# A nanobody against a winged helix-turn-helix protein

A histidine on one of the target's helices sat at the center of the site, surrounded by side chains from the nanobody's framework and all three of its CDR loops. The target was a winged helix-turn-helix DNA-binding protein from Propionivibrio. All structures and binding outcomes here were computed, and none came from an experiment.

Target sequence: MKTPDPVTSQAMQRILRVLEKKPNMSVSDISAEAFVGMTTLACGGYIKALKARGCLFISGWRQVNGRFSTPLYSLGNQEDVKRPRVDDSNRDAPGMVRIVETLGHFGPLTYREIAQYSGLSINTVKNSGYLAALIAQGLIHIGDWRRSHGGPMMPVYHPGAGVAAEKPPAVLARDKLRQYRERVRIAARGHGLKALVADLR

Starting nanobody: QVQLVESGGGLVQPGGSLRLSCAASGSTDSISSMGWYRQAPGEQRESVASMFSDGGAAYADSVKGRFTISRDNAKNTVALQMNSLKPEDTAVYYCHALSIGYRRVSQYWGQGTQVTVSS

A model of the two together, with the target as the first chain:
Amino acid sequence: MKTPDPVTSQAMQRILRVLEKKPNMSVSDISAEAFVGMTTLACGGYIKALKARGCLFISGWRQVNGRFSTPLYSLGNQEDVKRPRVDDSNRDAPGMVRIVETLGHFGPLTYREIAQYSGLSINTVKNSGYLAALIAQGLIHIGDWRRSHGGPMMPVYHPGAGVAAEKPPAVLARDKLRQYRERVRIAARGHGLKALVADLR
Amino acid sequence: QVQLVESGGGLVQPGGSLRLSCAASGSTDSISSMGWYRQAPGEQRESVASMFSDGGAAYADSVKGRFTISRDNAKNTVALQMNSLKPEDTAVYYCHALSIGYRRVSQYWGQGTQVTVSS
Repeated sequence: MKTPDPVTSQAMQRILRVLEKKPNMSVSDISAEAFVGMTTLACGGYIKALKARGCLFISGWRQVNGRFSTPLYSLGNQEDVKRPRVDDSNRDAPGMVRIVETLGHFGPLTYREIAQYSGLSINTVKNSGYLAALIAQGLIHIGDWRRSHGGPMMPVYHPGAGVAAEKPPAVLARDKLRQYRERVRIAARGHGLKALVADLR
Repeated sequence: QVQLVESGGGLVQPGGSLRLSCAASGSTDSISSMGWYRQAPGEQRESVASMFSDGGAAYADSVKGRFTISRDNAKNTVALQMNSLKPEDTAVYYCHALSIGYRRVSQYWGQGTQVTVSS
């Protein structure tokens, strides 16, 4: 006896309909949205069967408690995305997790403000290599620069990936300052409305 | 994937207390950390408190010592105990959650609950 069609099950059809609308879903996401039990999805072999038939693939991995332990699924017959190694994630230190969570909850911050809210020492935040590693992982980025009164320009870190902001020139040359102000004004025109709309959500 | 629902807002006199609660549902295994934001009319949304994934907490300077955040992972809830309330605390309070994935930081927001501190 042959199984003629991998999508004849009502549960399988619900899973596929959910994935048509939303990519990058875990088994838990699918269970909640397709009304299919976790045991049926995992232990009952529904995910395995749909993968074997080329209907879905692992399109990403979710980090939980510092480890990439949760595969994310999307429609398609593409090759599974490999689970990132711990070294590839650069996610080994609890201090690095604390920095990302601090930026996510308190918004854009300088390294001093990150230390204040995270509870990590300024030396740990500034000199551990954590900020550079998190930038390399695409988990944070420099989104702005702030001048402290009378002091140097300091980078302002943002959660998530993004285009790194250009460091402004020293406040000495009038021509360089004029050019910097013009670049900032042009950039703000290009992003202001979209950023405002996103914030209002 | 993650839905957040706040409760516990209301009207209270200065010096009073309220306890906000936020229930998370859906893909709750994906949540790294949770917190609270608030927004007063005409103001920017500001962070109030957070509960880190390791159990530590952080607070905005304006609420430190008056507000306490707590989390019950078994019930997928986070709560904000607000004591010694001031008229300046009047705002819509939003539950906030983070999910940290491969090269991705995702944020989730609740609908908000109104807190009004007025005599």

That histidine was target H105, flanked along its helix by R98, E101 and F106. Residues are numbered sequentially along each chain, without an antibody numbering scheme. Each mutant was made from, and compared with, the best design so far, called the template.

## CDR2 and the central helix

S50D/S53M probably left the binder holding the target far less tightly, according to the prediction. Binder S50 had rested against target H105 and F106, while S53 had hydrogen-bonded to target E101 through both backbone and side chain. The mutant could not be placed reliably. Burying a charge or losing the hydroxyl beside E101 might explain why.

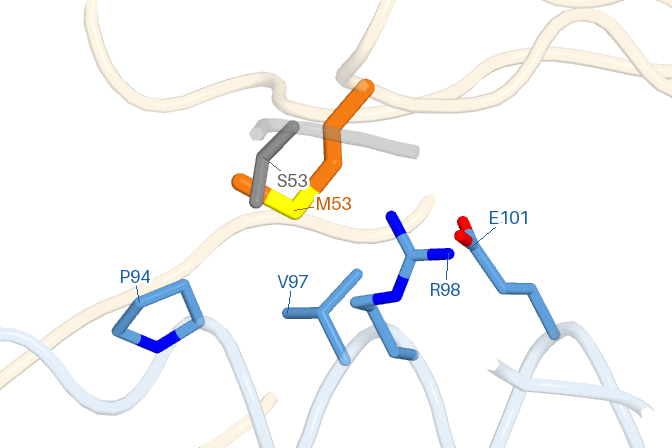
S53M beside target V97, R98 and E101, with the old side chain gray, the new one orange and target residues blue. In every panel, a dashed line is a polar contact in that particular model; the text follows the consensus of the predictions, so the two can differ.

The predicted affinity conferred by G56F/Q107H exceeded that of the template. Binder G56 had only grazed target R98, whereas the phenylalanine lay against R98, S118 and G119. Binder H107 settled against target G104, and binder S50 gained a hydrogen bond to target H105. The added ring plausibly covered unused surface, though either substitution could have helped. This mutant became the template.

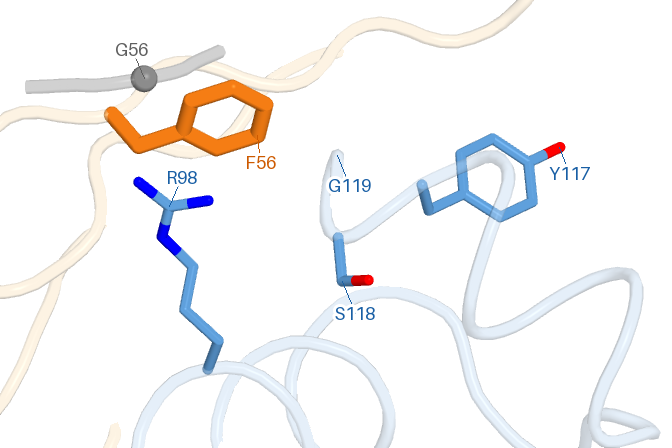
G56F with target R98, Y117, S118 and G119.

The call for F52Y/F56T/A58S was that predicted binding fell steeply. Binder F52 had contacted target R98, E101, T102 and H105, with binder F56 alongside and A58 against target F106. No dependable pose emerged, but all three substitutions added hydroxyls where nonpolar packing may have mattered.

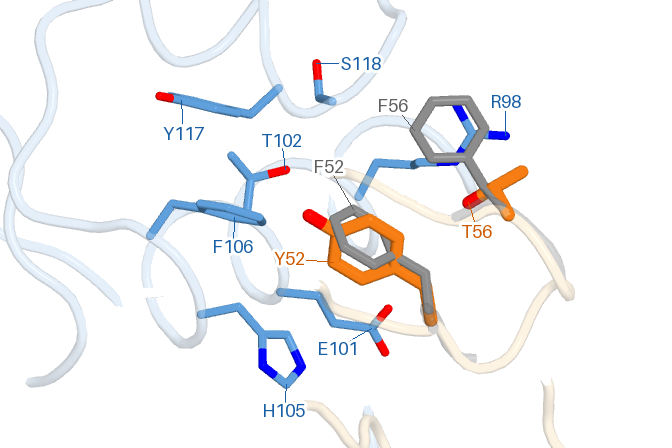
F52Y and F56T laid onto the template's pose near target R98, E101, H105 and Y117.

The short version for A58D/I100V: much worse binding was expected. Binder I100 had touched target V100 and L139 and shared a backbone hydrogen bond with N65. The mutant's position was unresolved. Valine may have reached less far, or aspartate may have been poorly tolerated against target F106.

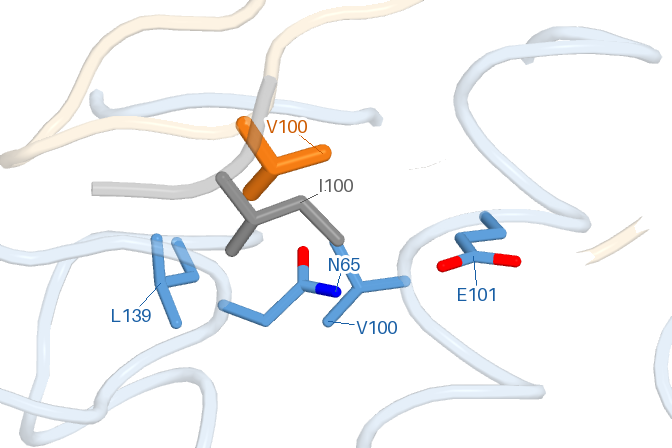
I100V among target N65, V100, E101 and L139.

## CDR1, CDR3 and the flanks of the helix

For predicted binding, D29S/F52T was harmful. Binder position 29 lost all steady contact, including a salt bridge to target R62, and binder T52 kept only target E101 of the ring's former partners. The pose shifted, and binder S33 let go of target H105. New hydrogen bonds from binder S32 and Y37 apparently did not compensate.

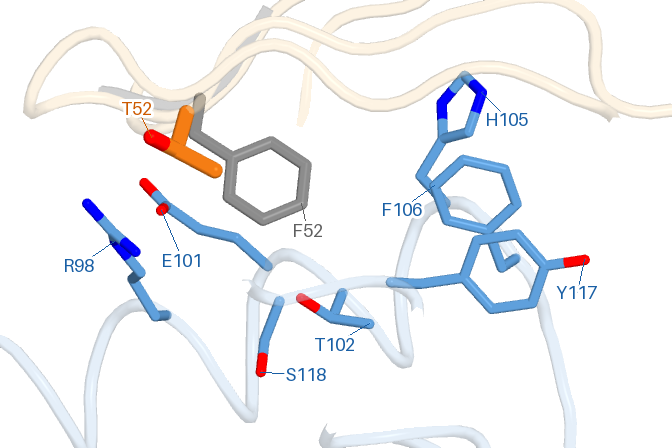
F52T facing target R98, E101, T102 and H105.

S33K/I100M probably left the modelled binder attached far more weakly. Binder S33 had fitted against target E101 and H105, hydrogen-bonding to the latter. Lysine may have been too long there despite its complementary charge, and methionine may have disturbed the packing against target V100 and L139. There was no trustworthy structure to decide.

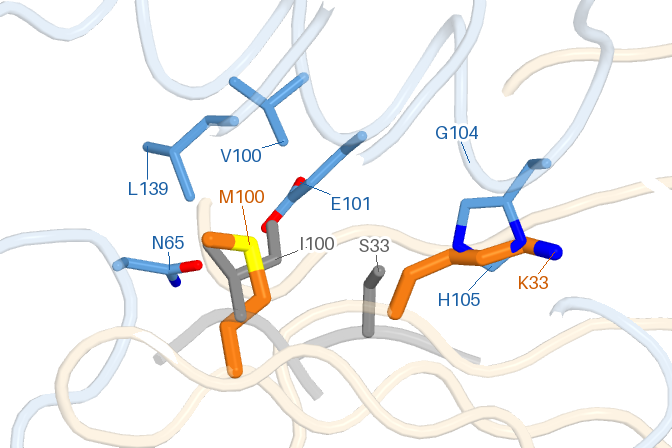
I100M and S33K superimposed on the template's pose near target V100, E101, H105 and L139.

The computed affinity conferred by V105E/H107Y trailed that of the template. Binder E105 stayed against target L139 and hydrogen-bonded to the G160 backbone, while binder Y107 still met target G104. These contacts did not explain the decline, although elsewhere binder D29 lost its hold on target S26 and S28.

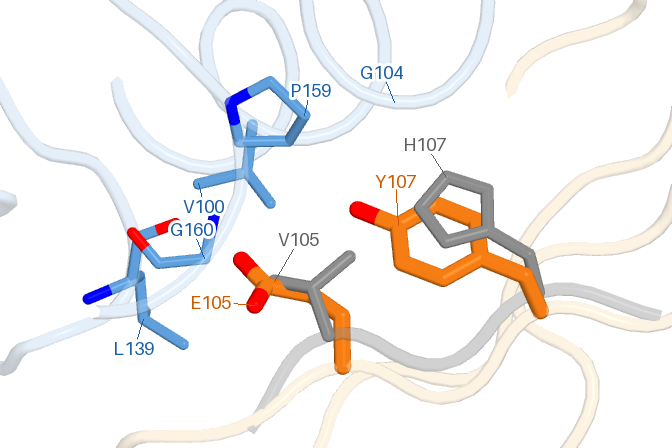
V105E and H107Y near target G104, L139 and G160, with the old binder laid onto the new pose.

The call for F52T/R103P was that predicted binding rose. The pose shifted, leaving binder T52 against target R98. Binder R103 had contacted target A136 and Q137, whereas the proline made a backbone-to-backbone hydrogen bond with A161. Binder S32 also gained a hydrogen bond to target E101. Proline may have stiffened CDR3 in a useful shape, since F52T had fared worse with a different partner, but neither substitution was tested alone. Both entered the template.

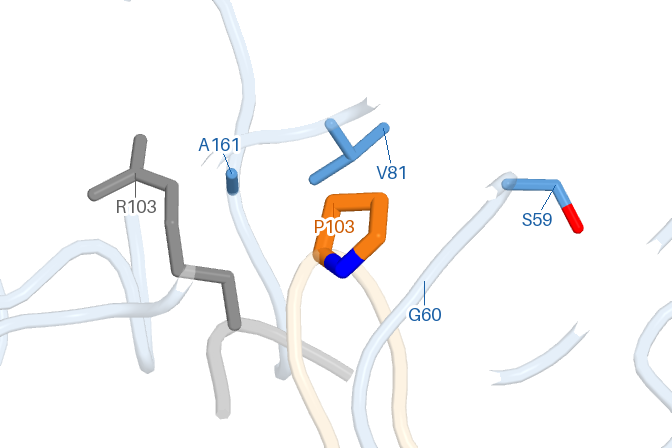
R103P near target S59, G60, V81 and A161, with the old binder laid onto the new pose.

The short version for S32I/P103Y: likely far worse binding, with no convincing complex predicted. Isoleucine removed the hydroxyl that binder S32 offered target E101. Tyrosine lifted the proline's constraint, possibly unsettling the backbone bond to target A161.

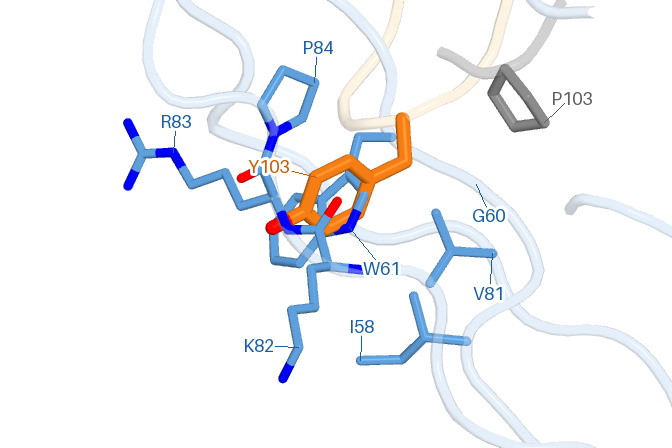
P103Y overlaid on the template's pose near target W61, V81 and P84.

## The patches around target R98 and R62

For modelled binding, S33G/F56L was very harmful. Binder S33 had nestled against target E101 and bonded to it through the backbone, while binder F56 had covered target R98, S118 and G119. The mutant found no clear position. Glycine may have loosened CDR1, and leucine lacked the flat face that suits packing along an arginine.

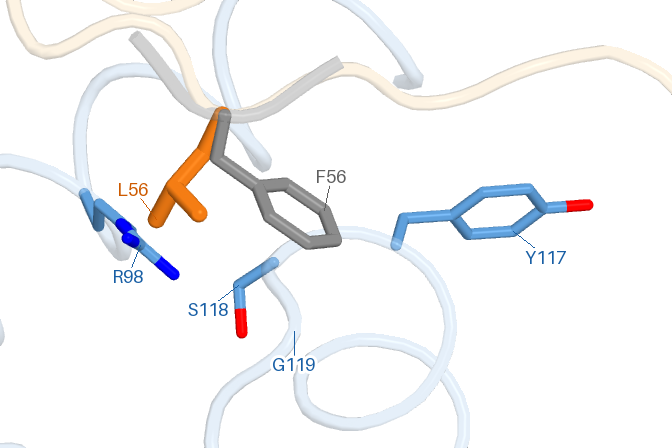
F56L laid onto the template's pose beside target R98, Y117, S118 and G119.

D54L/Y59F/L98G probably left the binder gripping much less tightly, and its predicted placement was uncertain. Leucine could not keep binder D54's salt bridge to target R98, and glycine removed binder L98's bulk against target E101 and G104. Binder Y59 had only brushed target Y117, making it a less likely cause.

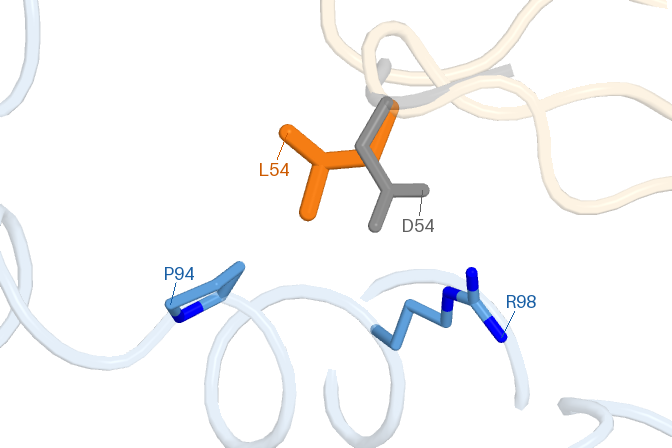
D54L overlaid on the template's pose next to target P94 and R98.

The predicted affinity conferred by S30K/S53R fell far short of the template's. Binder S30 had leaned on target R62, where lysine would bring like charges together. Arginine might seem a good partner for target E101, but binder S53 already hydrogen-bonded to it at close range, perhaps leaving no room. Without a reliable pose, both explanations remained inferences.

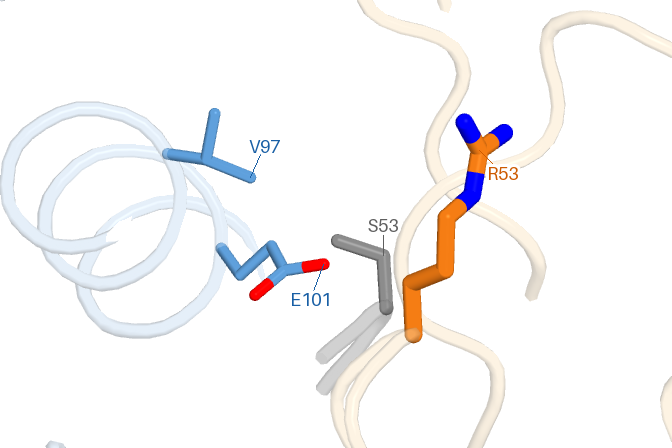
S53R with target V97 and E101.

The call for S30K/A58R was that computed binding dropped sharply, with no settled arrangement. Lysine again risked repulsion from target R62. Binder A58 had tucked against target F106 and Y117, an aromatic niche that probably suited a methyl group better than a long, charged chain.

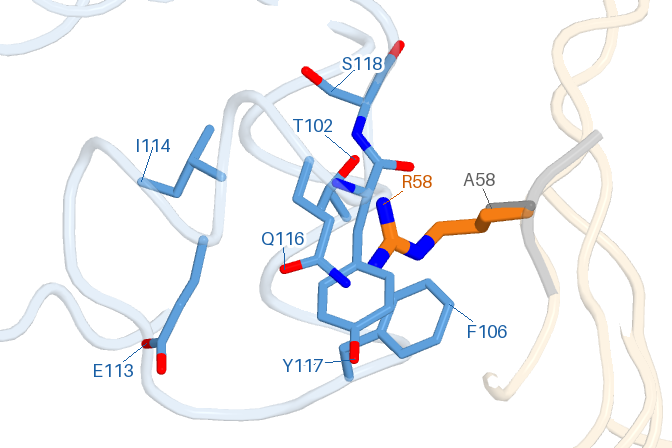
A58R laid onto the template's pose near target F106, E113 and Y117.

The short version for S30N/F56L: much weaker binding was predicted, and the complex was poorly defined. Asparagine enlarged the binder residue touching target R62, while leucine again removed the ring from target R98. Both F56L mutants fared badly, which suggested, without proving, that the ring mattered.

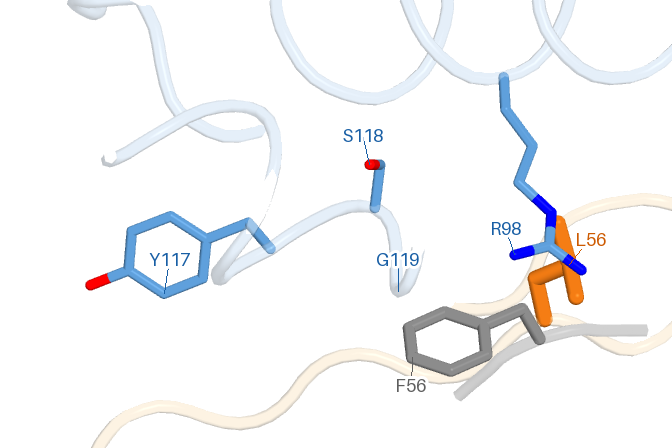
F56L superimposed on the template's pose with target R98, S118 and G119.

## CDR3 and the target's strands

For predicted binding, G35E/Y102F was severely harmful. Binder G35 had lain just within reach of target H105, where glutamate may have crowded the interface. Binder Y102 had contacted target F68, V81 and P84, among others, and paired with the W61 backbone. Phenylalanine could in principle preserve those interactions, but no credible pose was available to assign blame.

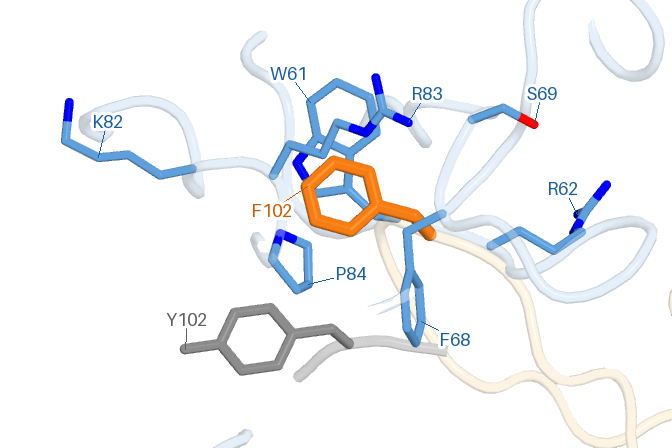
Y102F laid onto the template's pose among target W61, F68 and P84.

S99F/S106E/Y108L probably left the binder holding the target more tightly, as modelled. Neither serine had made steady contact, but binder F99 now lay against target R62 and binder E106 formed a salt bridge with it. Binder L108 gave up only the tyrosine's glancing touch on that arginine. A ring and a carboxylate plausibly served both its flat surface and its charge, though their contributions were not separated. All three substitutions were kept.

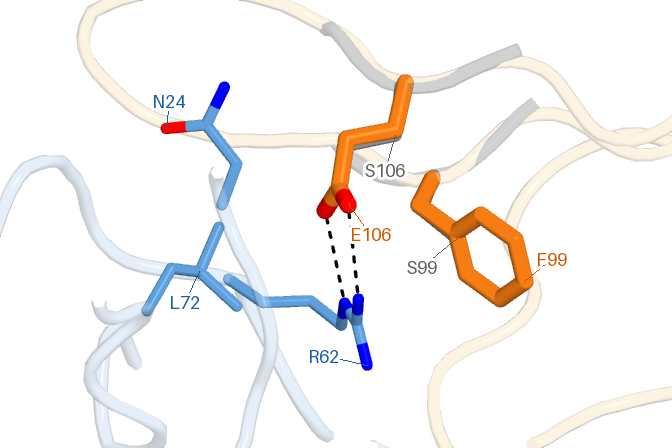
S106E and S99F with target N24, R62 and L72.

## The whole interface

The best design carried F52T/G56F/S99F/R103P/S106E/Q107H/Y108L. It was predicted to bind far better than the starting nanobody, through a confidently modelled interface.

Final nanobody: QVQLVESGGGLVQPGGSLRLSCAASGSTDSISSMGWYRQAPGEQRESVASMTSDGFAAYADSVKGRFTISRDNAKNTVALQMNSLKPEDTAVYYCHALFIGYPRVEHLWGQGTQVTVSS

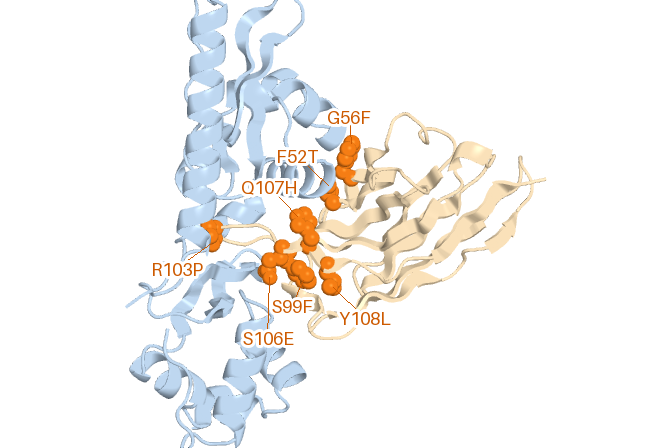
The final complex, with the target pale blue, the binder pale orange and side chains that differ from the start as orange spheres.

Along the central helix, the predictions favored small residues: serines at binder positions 32, 33 and 53 around target E101, and binder S50 and A58 beside target F106. Binder Y37 and L98 added packing on that helix. Each of two target arginines was met by an aromatic ring and an acid, R98 by binder F56 and D54, and R62 by binder F99 and E106. In CDR3, the favored design combined packing from I100 and Y102 with backbone hydrogen bonds from both and from P103.

The predictions disfavored mutants that put bulky or charged side chains at the small, close-fitting positions, placed lysine near target R62, or removed the ring or acid beside target R98. Because substitutions always came in groups, these preferences were better supported as a pattern than at any single position.